# Editing a minibinder against a Nocardioides Roadblock/LC7 protein

The target, a Roadblock/LC7 domain-containing protein from Nocardioides: MAPASSLAKALPSIDAQWASLVDVLDAVDAPAYALLSTESGFPLKAHGYGVRDLVTAVRAAAGTFEARRAEIVVADDVATLELDSGTTQTVIAAISSRRGQHLLSVTAEGVSMPVLRAWTHHTATKFGALLDRP

The starting minibinder, 79 residues long: MSLKEAEKEFEEANQEAFDLFLDYGIDDEEVKDKVMEFIEKFAKAEDEDLLEDYAEEFKEFVKKVKEKIEKLEKKKKKR

Predicted starting complex, target first:
Amino acid sequence: MAPASSLAKALPSIDAQWASLVDVLDAVDAPAYALLSTESGFPLKAHGYGVRDLVTAVRAAAGTFEARRAEIVVADDVATLELDSGTTQTVIAAISSRRGQHLLSVTAEGVSMPVLRAWTHHTATKFGALLDRP
Amino acid sequence: MSLKEAEKEFEEANQEAFDLFLDYGIDDEEVKDKVMEFIEKFAKAEDEDLLEDYAEEFKEFVKKVKEKIEKLEKKKKKR
Repeated sequence: MAPASSLAKALPSIDAQWASLVDVLDAVDAPAYALLSTESGFPLKAHGYGVRDLVTAVRAAAGTFEARRAEIVVADDVATLELDSGTTQTVIAAISSRRGQHLLSVTAEGVSMPVLRAWTHHTATKFGALLDRP
Repeated sequence: MSLKEAEKEFEEANQEAFDLFLDYGIDDEEVKDKVMEFIEKFAKAEDEDLLEDYAEEFKEFVKKVKEKIEKLEKKKKKR
């Protein structure tokens, strides 16, 4: 009990927050993608991407976030970049913690930007708290 | 093994590796670089035999990383 509680607790909490986001994205009934990575481009969680597309996707998210840093908005200690390419919306959130900076990228069709922003911001805040744990 | 089985095996090993980095806070750049190498090699390979080989090699690498972490966790608990 105690070893499972101490070691496995972090994994279920991270997995639970990721699963909650994925459940929301799957409910849209349209293509949706999510990616959690380090700032340097190491993927940690991915949804909607095939294994062959992971490196390209994570590098594109990191590169875009860096290239468009002048457009980044900070709210509640979460830095976000919003991309609107017509029917497809993307929010990239930077998560700062004791473990460094991570990026959460969420892309969906048929979801308004305020909704996608809220989902992405909420999830990023939760991951920040989990990643800040010693 | 078939192509589909190799892809499934690779995806499972990949998720296990990511979980190790997320939950145990492994920040070993050499291990991260090796994982990225496997992902890139698998993504670029078009030969089914090569895909099977890479999936097996990745699975073994992740297993070794997991064993190393478990040894470190035992050492911490003894303290």

The site includes a hydrophobic patch at target F42, P43 and L44, a helix carrying V51, R52, V55 and R59, and loop residues such as L7 and R99. The binder meets it mainly through its first two helices. All structures here are modelled, so every binding effect is a prediction, not a measurement.

Each variant edits the parent sequence, the best binder so far, and is compared with it.

## K77L

Problem: Binder K77, in helix 3, only grazes target P3 and L7. How does K77L alter predicted recognition of the target?

Solution: Recognition is predicted to improve, and this variant becomes the parent sequence. L77 has no lasting target contact, so the contacts leave the gain unexplained.

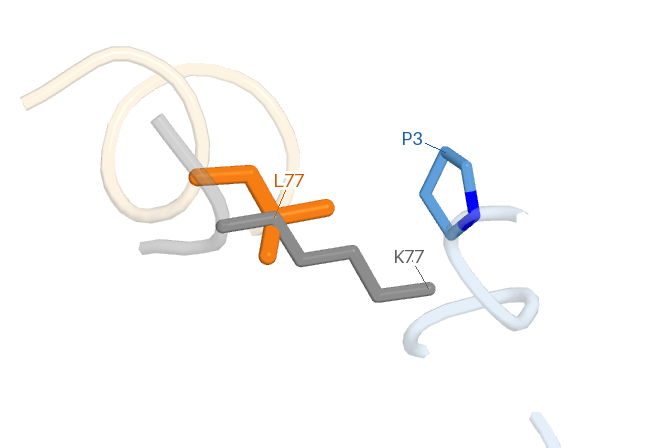
K77L near target P3, with the old binder laid onto the new pose, the old side chain gray, the new one orange and target residues blue. In every panel, a dashed line is a polar contact in that particular model; the text counts only contacts that most of the models share.

## L3H, F21M and E70P

Problem: Binder L3 brushes target R52, F21 rests on target F42, and E70 lies against target L7. Before I order L3H, F21M and E70P together, are they expected to hurt binding?

Solution: Yes, predicted binding suffers badly, and the parent sequence stays. No reliable complex emerges. Proline may disrupt helix 3, or the aromatic contact may be missed, but the edits cannot be separated.

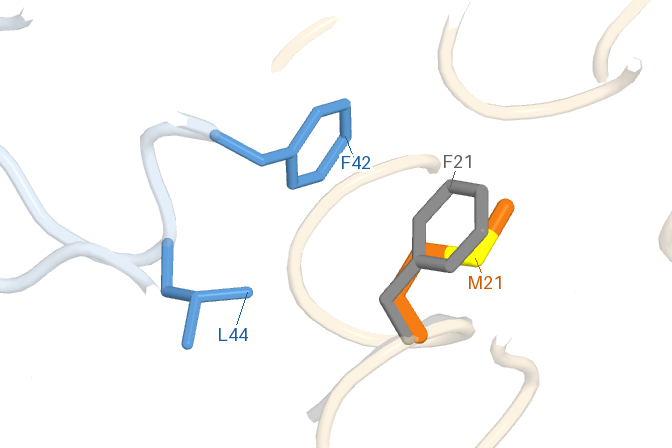
F21M beside target F42 and L44.

## F18L, K32L and E40D

Problem: Binder F18 covers target F42, P43, L44 and L54. In helix 2, K32 touches target F42, while E40 meets target V55 and forms a salt bridge with R59. Is predicted binding better after F18L, K32L and E40D?

Solution: No, it is predicted to be far worse, and the edits are dropped. The binder's placement becomes uncertain. Shorter side chains may fail to reach their partners, though none can be singled out.

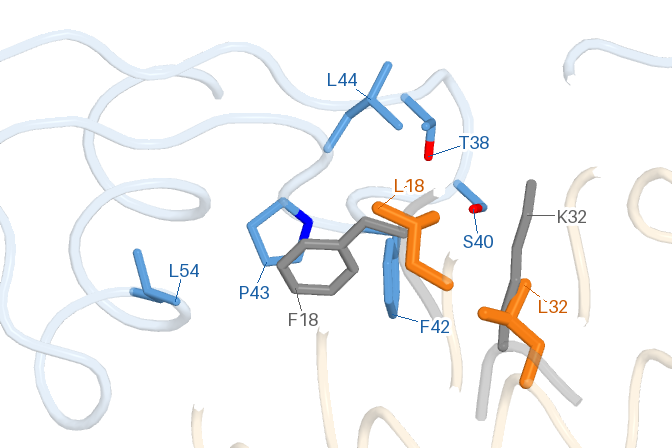
F18L and K32L near target F42, P43, L44 and L54.

## K44D

Problem: Binder K44, in helix 2, has no persistent target contact. What does K44D do to modelled recognition?

Solution: Modelled recognition is about the same, and the parent sequence stays. D44 is equally detached. Binder F42 gains a backbone hydrogen bond to target R52 while binder E7 loses its salt bridge there, changes that may offset each other.

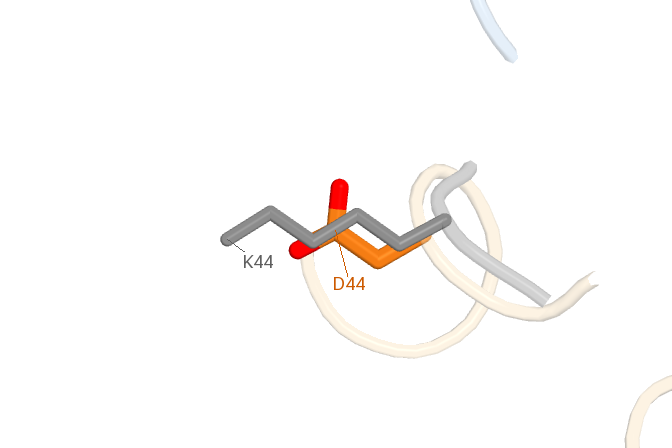
K44D, with no target residue close enough to draw.

## F18V

Problem: Binder F18, in helix 1, spans target F42, P43, L44 and L54. Before I order F18V, is it expected to hurt?

Solution: Yes, predicted binding suffers greatly, so F18 remains. The model finds no convincing arrangement. Valine is probably too short to fill the space over this hydrophobic patch.

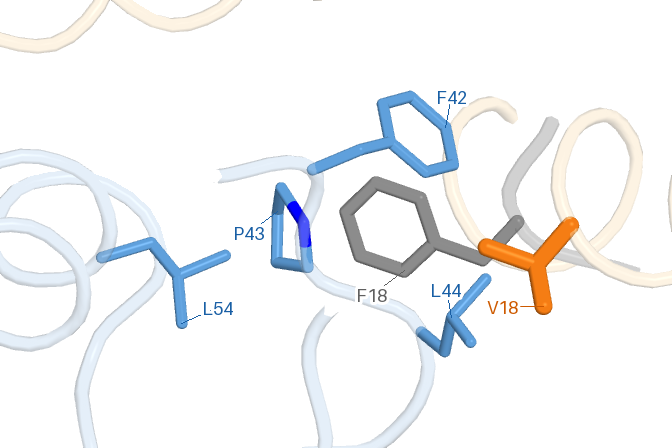
F18V facing target F42, P43, L44 and L54.

## G25D

Problem: Binder G25, in the loop after helix 1, makes no regular target contact. Is predicted binding better after G25D, or not?

Solution: Yes, it is predicted to be far better, and G25D joins the parent sequence. D25 settles against target R99. An acid beside arginine plausibly helps, although no salt bridge appears here, and replacing glycine may also steady the loop.

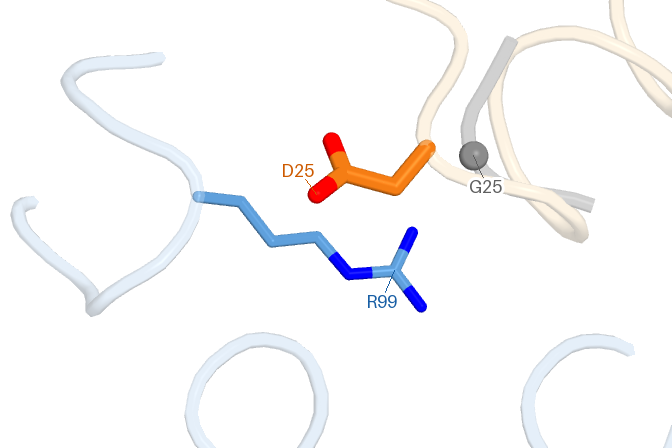
G25D beside target R99.

## D23I, M36W and K44N

Problem: Binder D23 touches target A8 and L11, hydrogen bonding to the L11 backbone. Binder M36 sits against target F42, P43 and V55, while K44 has no regular partner. How do D23I, M36W and K44N alter predicted recognition?

Solution: Predicted recognition worsens sharply, and none is kept. No dependable binding mode remains. Isoleucine cannot supply a side-chain hydrogen bond and tryptophan may crowd the interface, but the cause is unresolved.

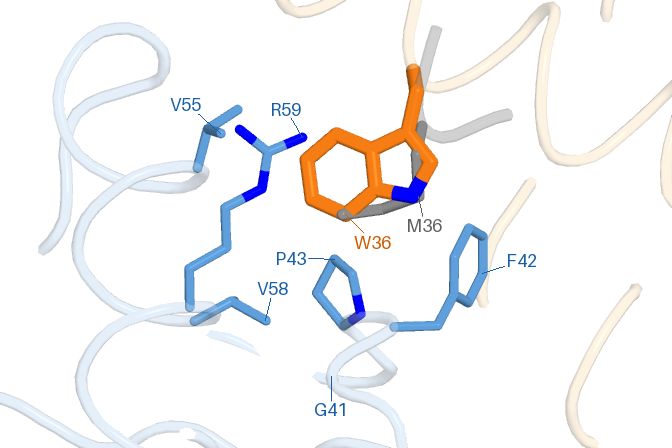
M36W near target F42, P43, V55, V58 and R59.

## E11L

Problem: Binder E11, in helix 1, just reaches target V51. Before E11L goes on my order sheet, is it expected to hurt?

Solution: Yes, predicted binding suffers badly, so E11 stays. L11 does lie against target V51, and that seemingly suitable hydrophobic contact does not explain the loss.

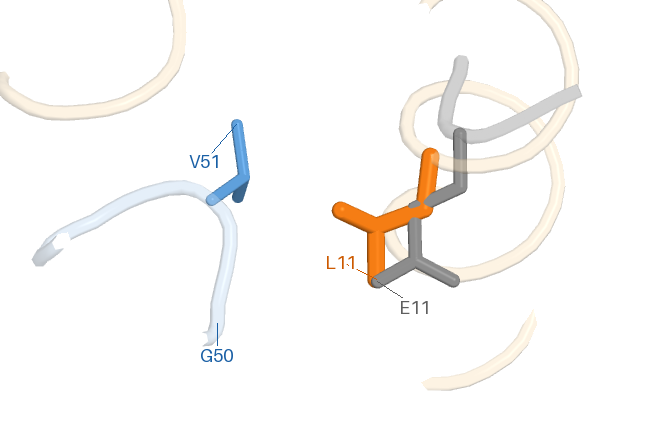
E11L near target G50 and V51.

## N14L

Problem: Binder N14, in helix 1, skims target V51 and L54. Is predicted binding better after N14L?

Solution: No, it is predicted to be about the same, and N14 stays. Leucine also only skims them, perhaps burying too little surface to matter. Elsewhere, binder D25 gains a salt bridge with target R99 while binder D19 loses one with target K45.

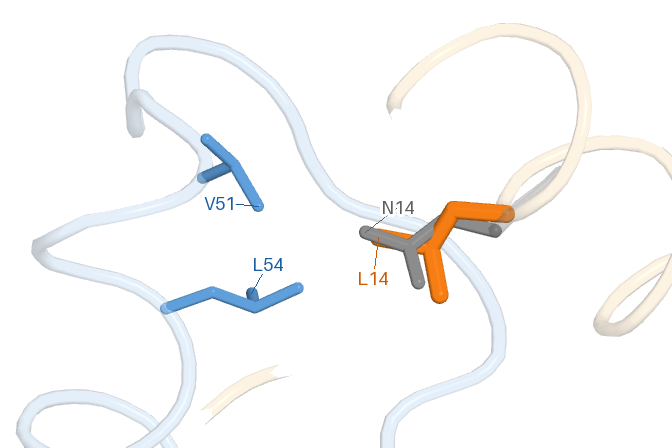
N14L beside target V51 and L54.

## F21Y, L22I and M36F

Problem: Binder F21 meets target F42, and M36 meets target F42, P43 and V55. Binder L22 nestles against target L11, I14 and L44, with a backbone hydrogen bond to R99. How do F21Y, L22I and M36F alter modelled recognition?

Solution: Modelled recognition worsens greatly, and the parent sequence stands. The complex cannot be placed reliably. Changing several closely fitted shapes may spoil the packing, with no individual edit identifiable as the cause.

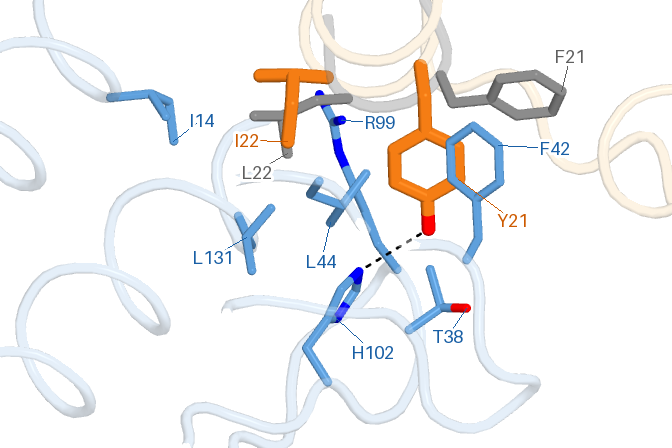
L22I and F21Y near target I14, F42, L44 and R99.

## E7K

Problem: Binder E7, in helix 1, touches target V51 and forms a salt bridge with R52. Before I order E7K, is it expected to hurt?

Solution: Yes, predicted binding suffers heavily, and E7 remains. K7 holds no lasting target contact, probably because its positive charge is repelled by target R52.

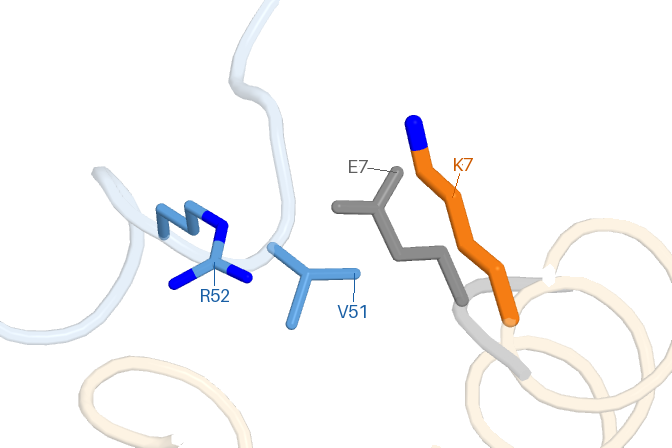
E7K beside target V51 and R52.

## A6L, F18M and I39A

Problem: Binder A6 has no regular target contact, F18 covers target F42, P43, L44 and L54, and I39 leans on target V55. Is predicted binding better after A6L, F18M and I39A?

Solution: Better, yes, by prediction, and all three enter the parent sequence. L6 stays off the target, M18 rests on target P43 and L44, and A39 only brushes V55. Binder D19 gains a salt bridge with target K9 and is no longer close to the like-charged target D15. Long, flexible methionine may reach where valine could not, but no single edit earns the credit.

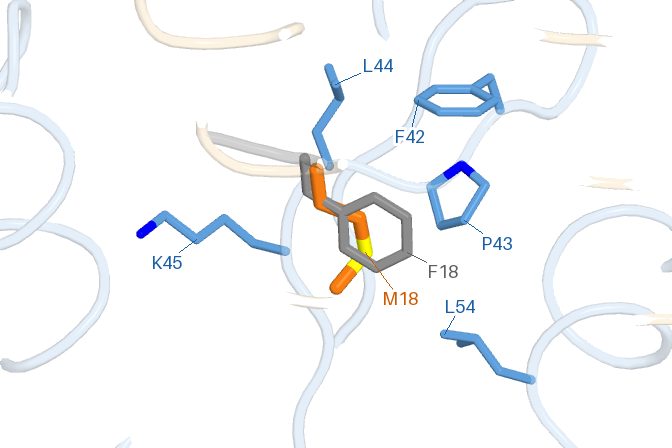
F18M facing target F42, P43, L44, K45 and L54.

## E11L

Problem: In this parent sequence, binder E11 sits against target V51. How does E11L alter predicted recognition now?

Solution: Predicted recognition again worsens greatly, and the edit is dropped. L11 keeps the V51 contact, but binder D19 loses its bridge to target K9, and binder E40 no longer packs against target R59. Glutamate's charge may help orient the binder on this arginine-bearing surface, though local contacts do not establish that.

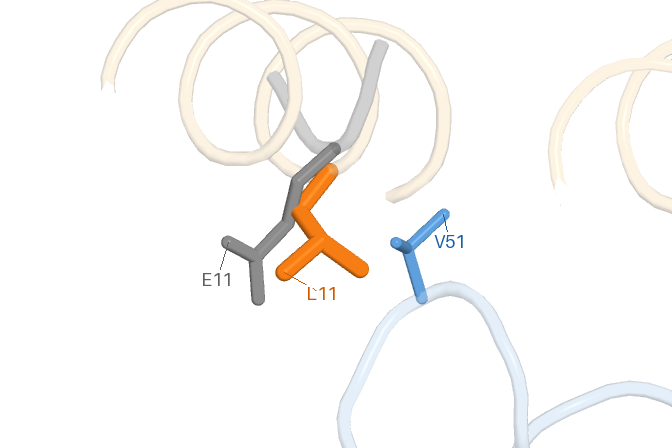
E11L beside target V51.

## E70A

Problem: Binder E70, in helix 3, lies against target L7. Before I order E70A, is it expected to hurt?

Solution: Yes, predicted binding suffers severely, so E70 stays. No trustworthy complex forms in the model. Alanine suits helices, so the loss more likely reflects glutamate's missing reach or charge, which the earlier proline also lacks.

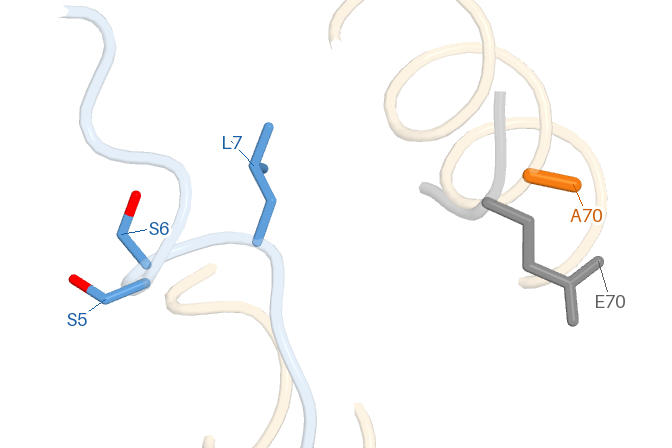
E70A near target S5, S6 and L7.

## L22I

Problem: Binder L22, in helix 1, contacts target L11, L44 and K45, with a backbone hydrogen bond to R99. Is predicted binding better after L22I alone?

Solution: No, it is predicted to be far worse, and L22 remains. I22 keeps the hydrogen bond and target L44, but trades L11 and K45 for I14. Binder D19 also loses its bridge to target K9. Branching nearer the backbone probably fits this pocket poorly.

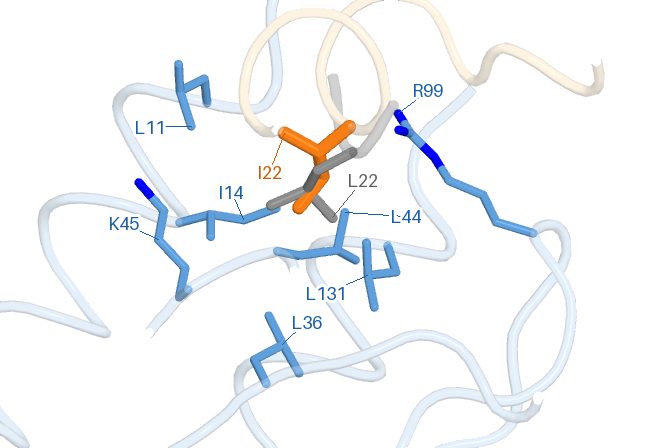
L22I among target L11, I14, L44, K45 and R99.

## K44D

Problem: Binder K44 still has no persistent target contact. How does K44D alter modelled recognition in the present parent sequence?

Solution: Modelled recognition worsens this time, and K44 stays. D44 finds no partner, while binder D19, Y24 and I69 lose contacts with target K9, A8 and L7, respectively. Given the earlier neutral result, the effect seems indirect and dependent on the surrounding sequence.

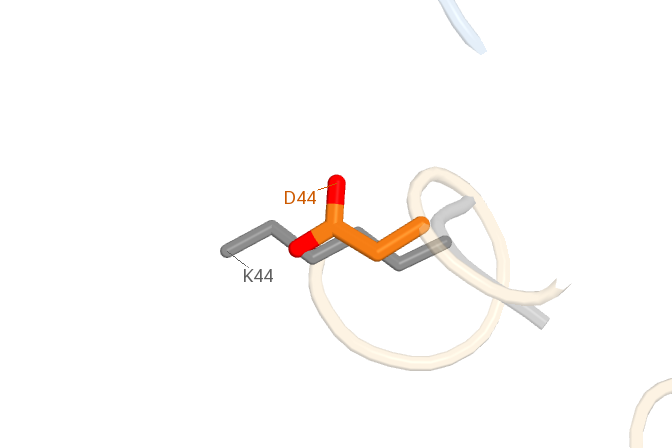
K44D, with no target residue near enough to show.

## L3K, E12K and K74R

Problem: Binder L3 grazes target R52, while E12 and K74 have no regular target contacts. Before I order L3K, E12K and K74R, are they expected to hurt?

Solution: No, the set is predicted to be essentially neutral, and the parent sequence stays. None of the new side chains engages the target, which may explain the tolerance, although binder D19 loses its bridge to target K9.

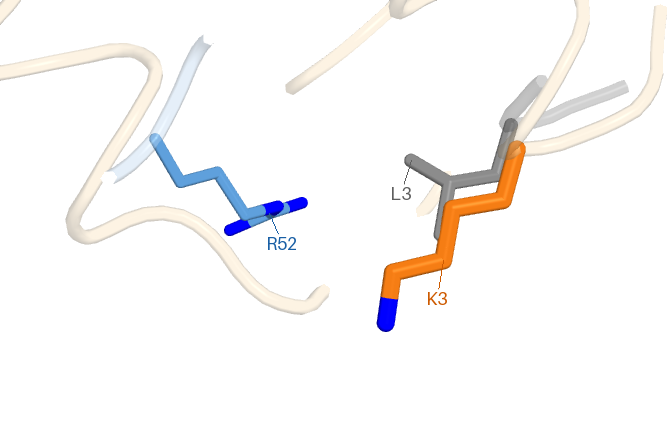
L3K near target R52.

## The resulting binder and what the target favors

The best design carries A6L, F18M, G25D, I39A and K77L. It is predicted to bind far better than the start, with a confidently modelled interface.

Its sequence: MSLKELEKEFEEANQEAMDLFLDYDIDDEEVKDKVMEFAEKFAKAEDEDLLEDYAEEFKEFVKKVKEKIEKLEKKKLKR

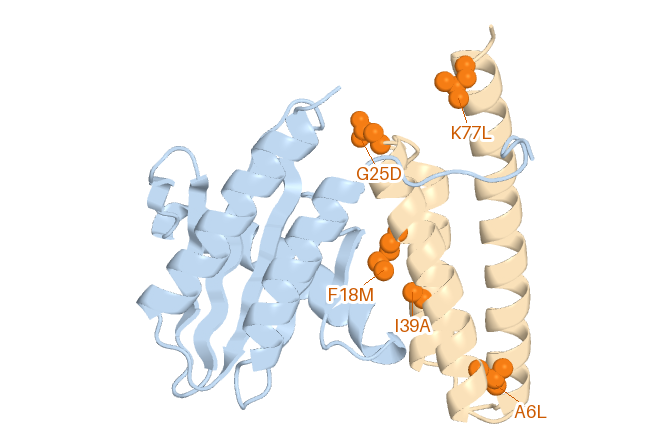
The whole final complex, with the target pale blue, the binder pale orange and side chains that differ from the start as orange spheres.

The predictions favor hydrophobic cover over target F42, P43 and L44, supplied by binder positions 18, 21, 22, 35 and 36. Position 18 accepts phenylalanine, or methionine alongside A6L and I39A, while position 22 prefers leucine. F21 and M36 are worth retaining, though their replacements appear only in combinations.

Around this core, the predictions favor acids facing the target's basic residues: binder E7 at R52, D25 at R99, E40 at R59, and D19 and D23 at K9. Single edits support E7 and D25 most directly. They also favor glutamate at binder 11 and 70, despite those positions' hydrophobic partners, and leucine at 77, for reasons the contacts do not reveal.

The models argue against lysine at binder 7, leucine at 11, valine at 18, isoleucine at 22 and alanine at 70, and show no benefit from aspartate at 44.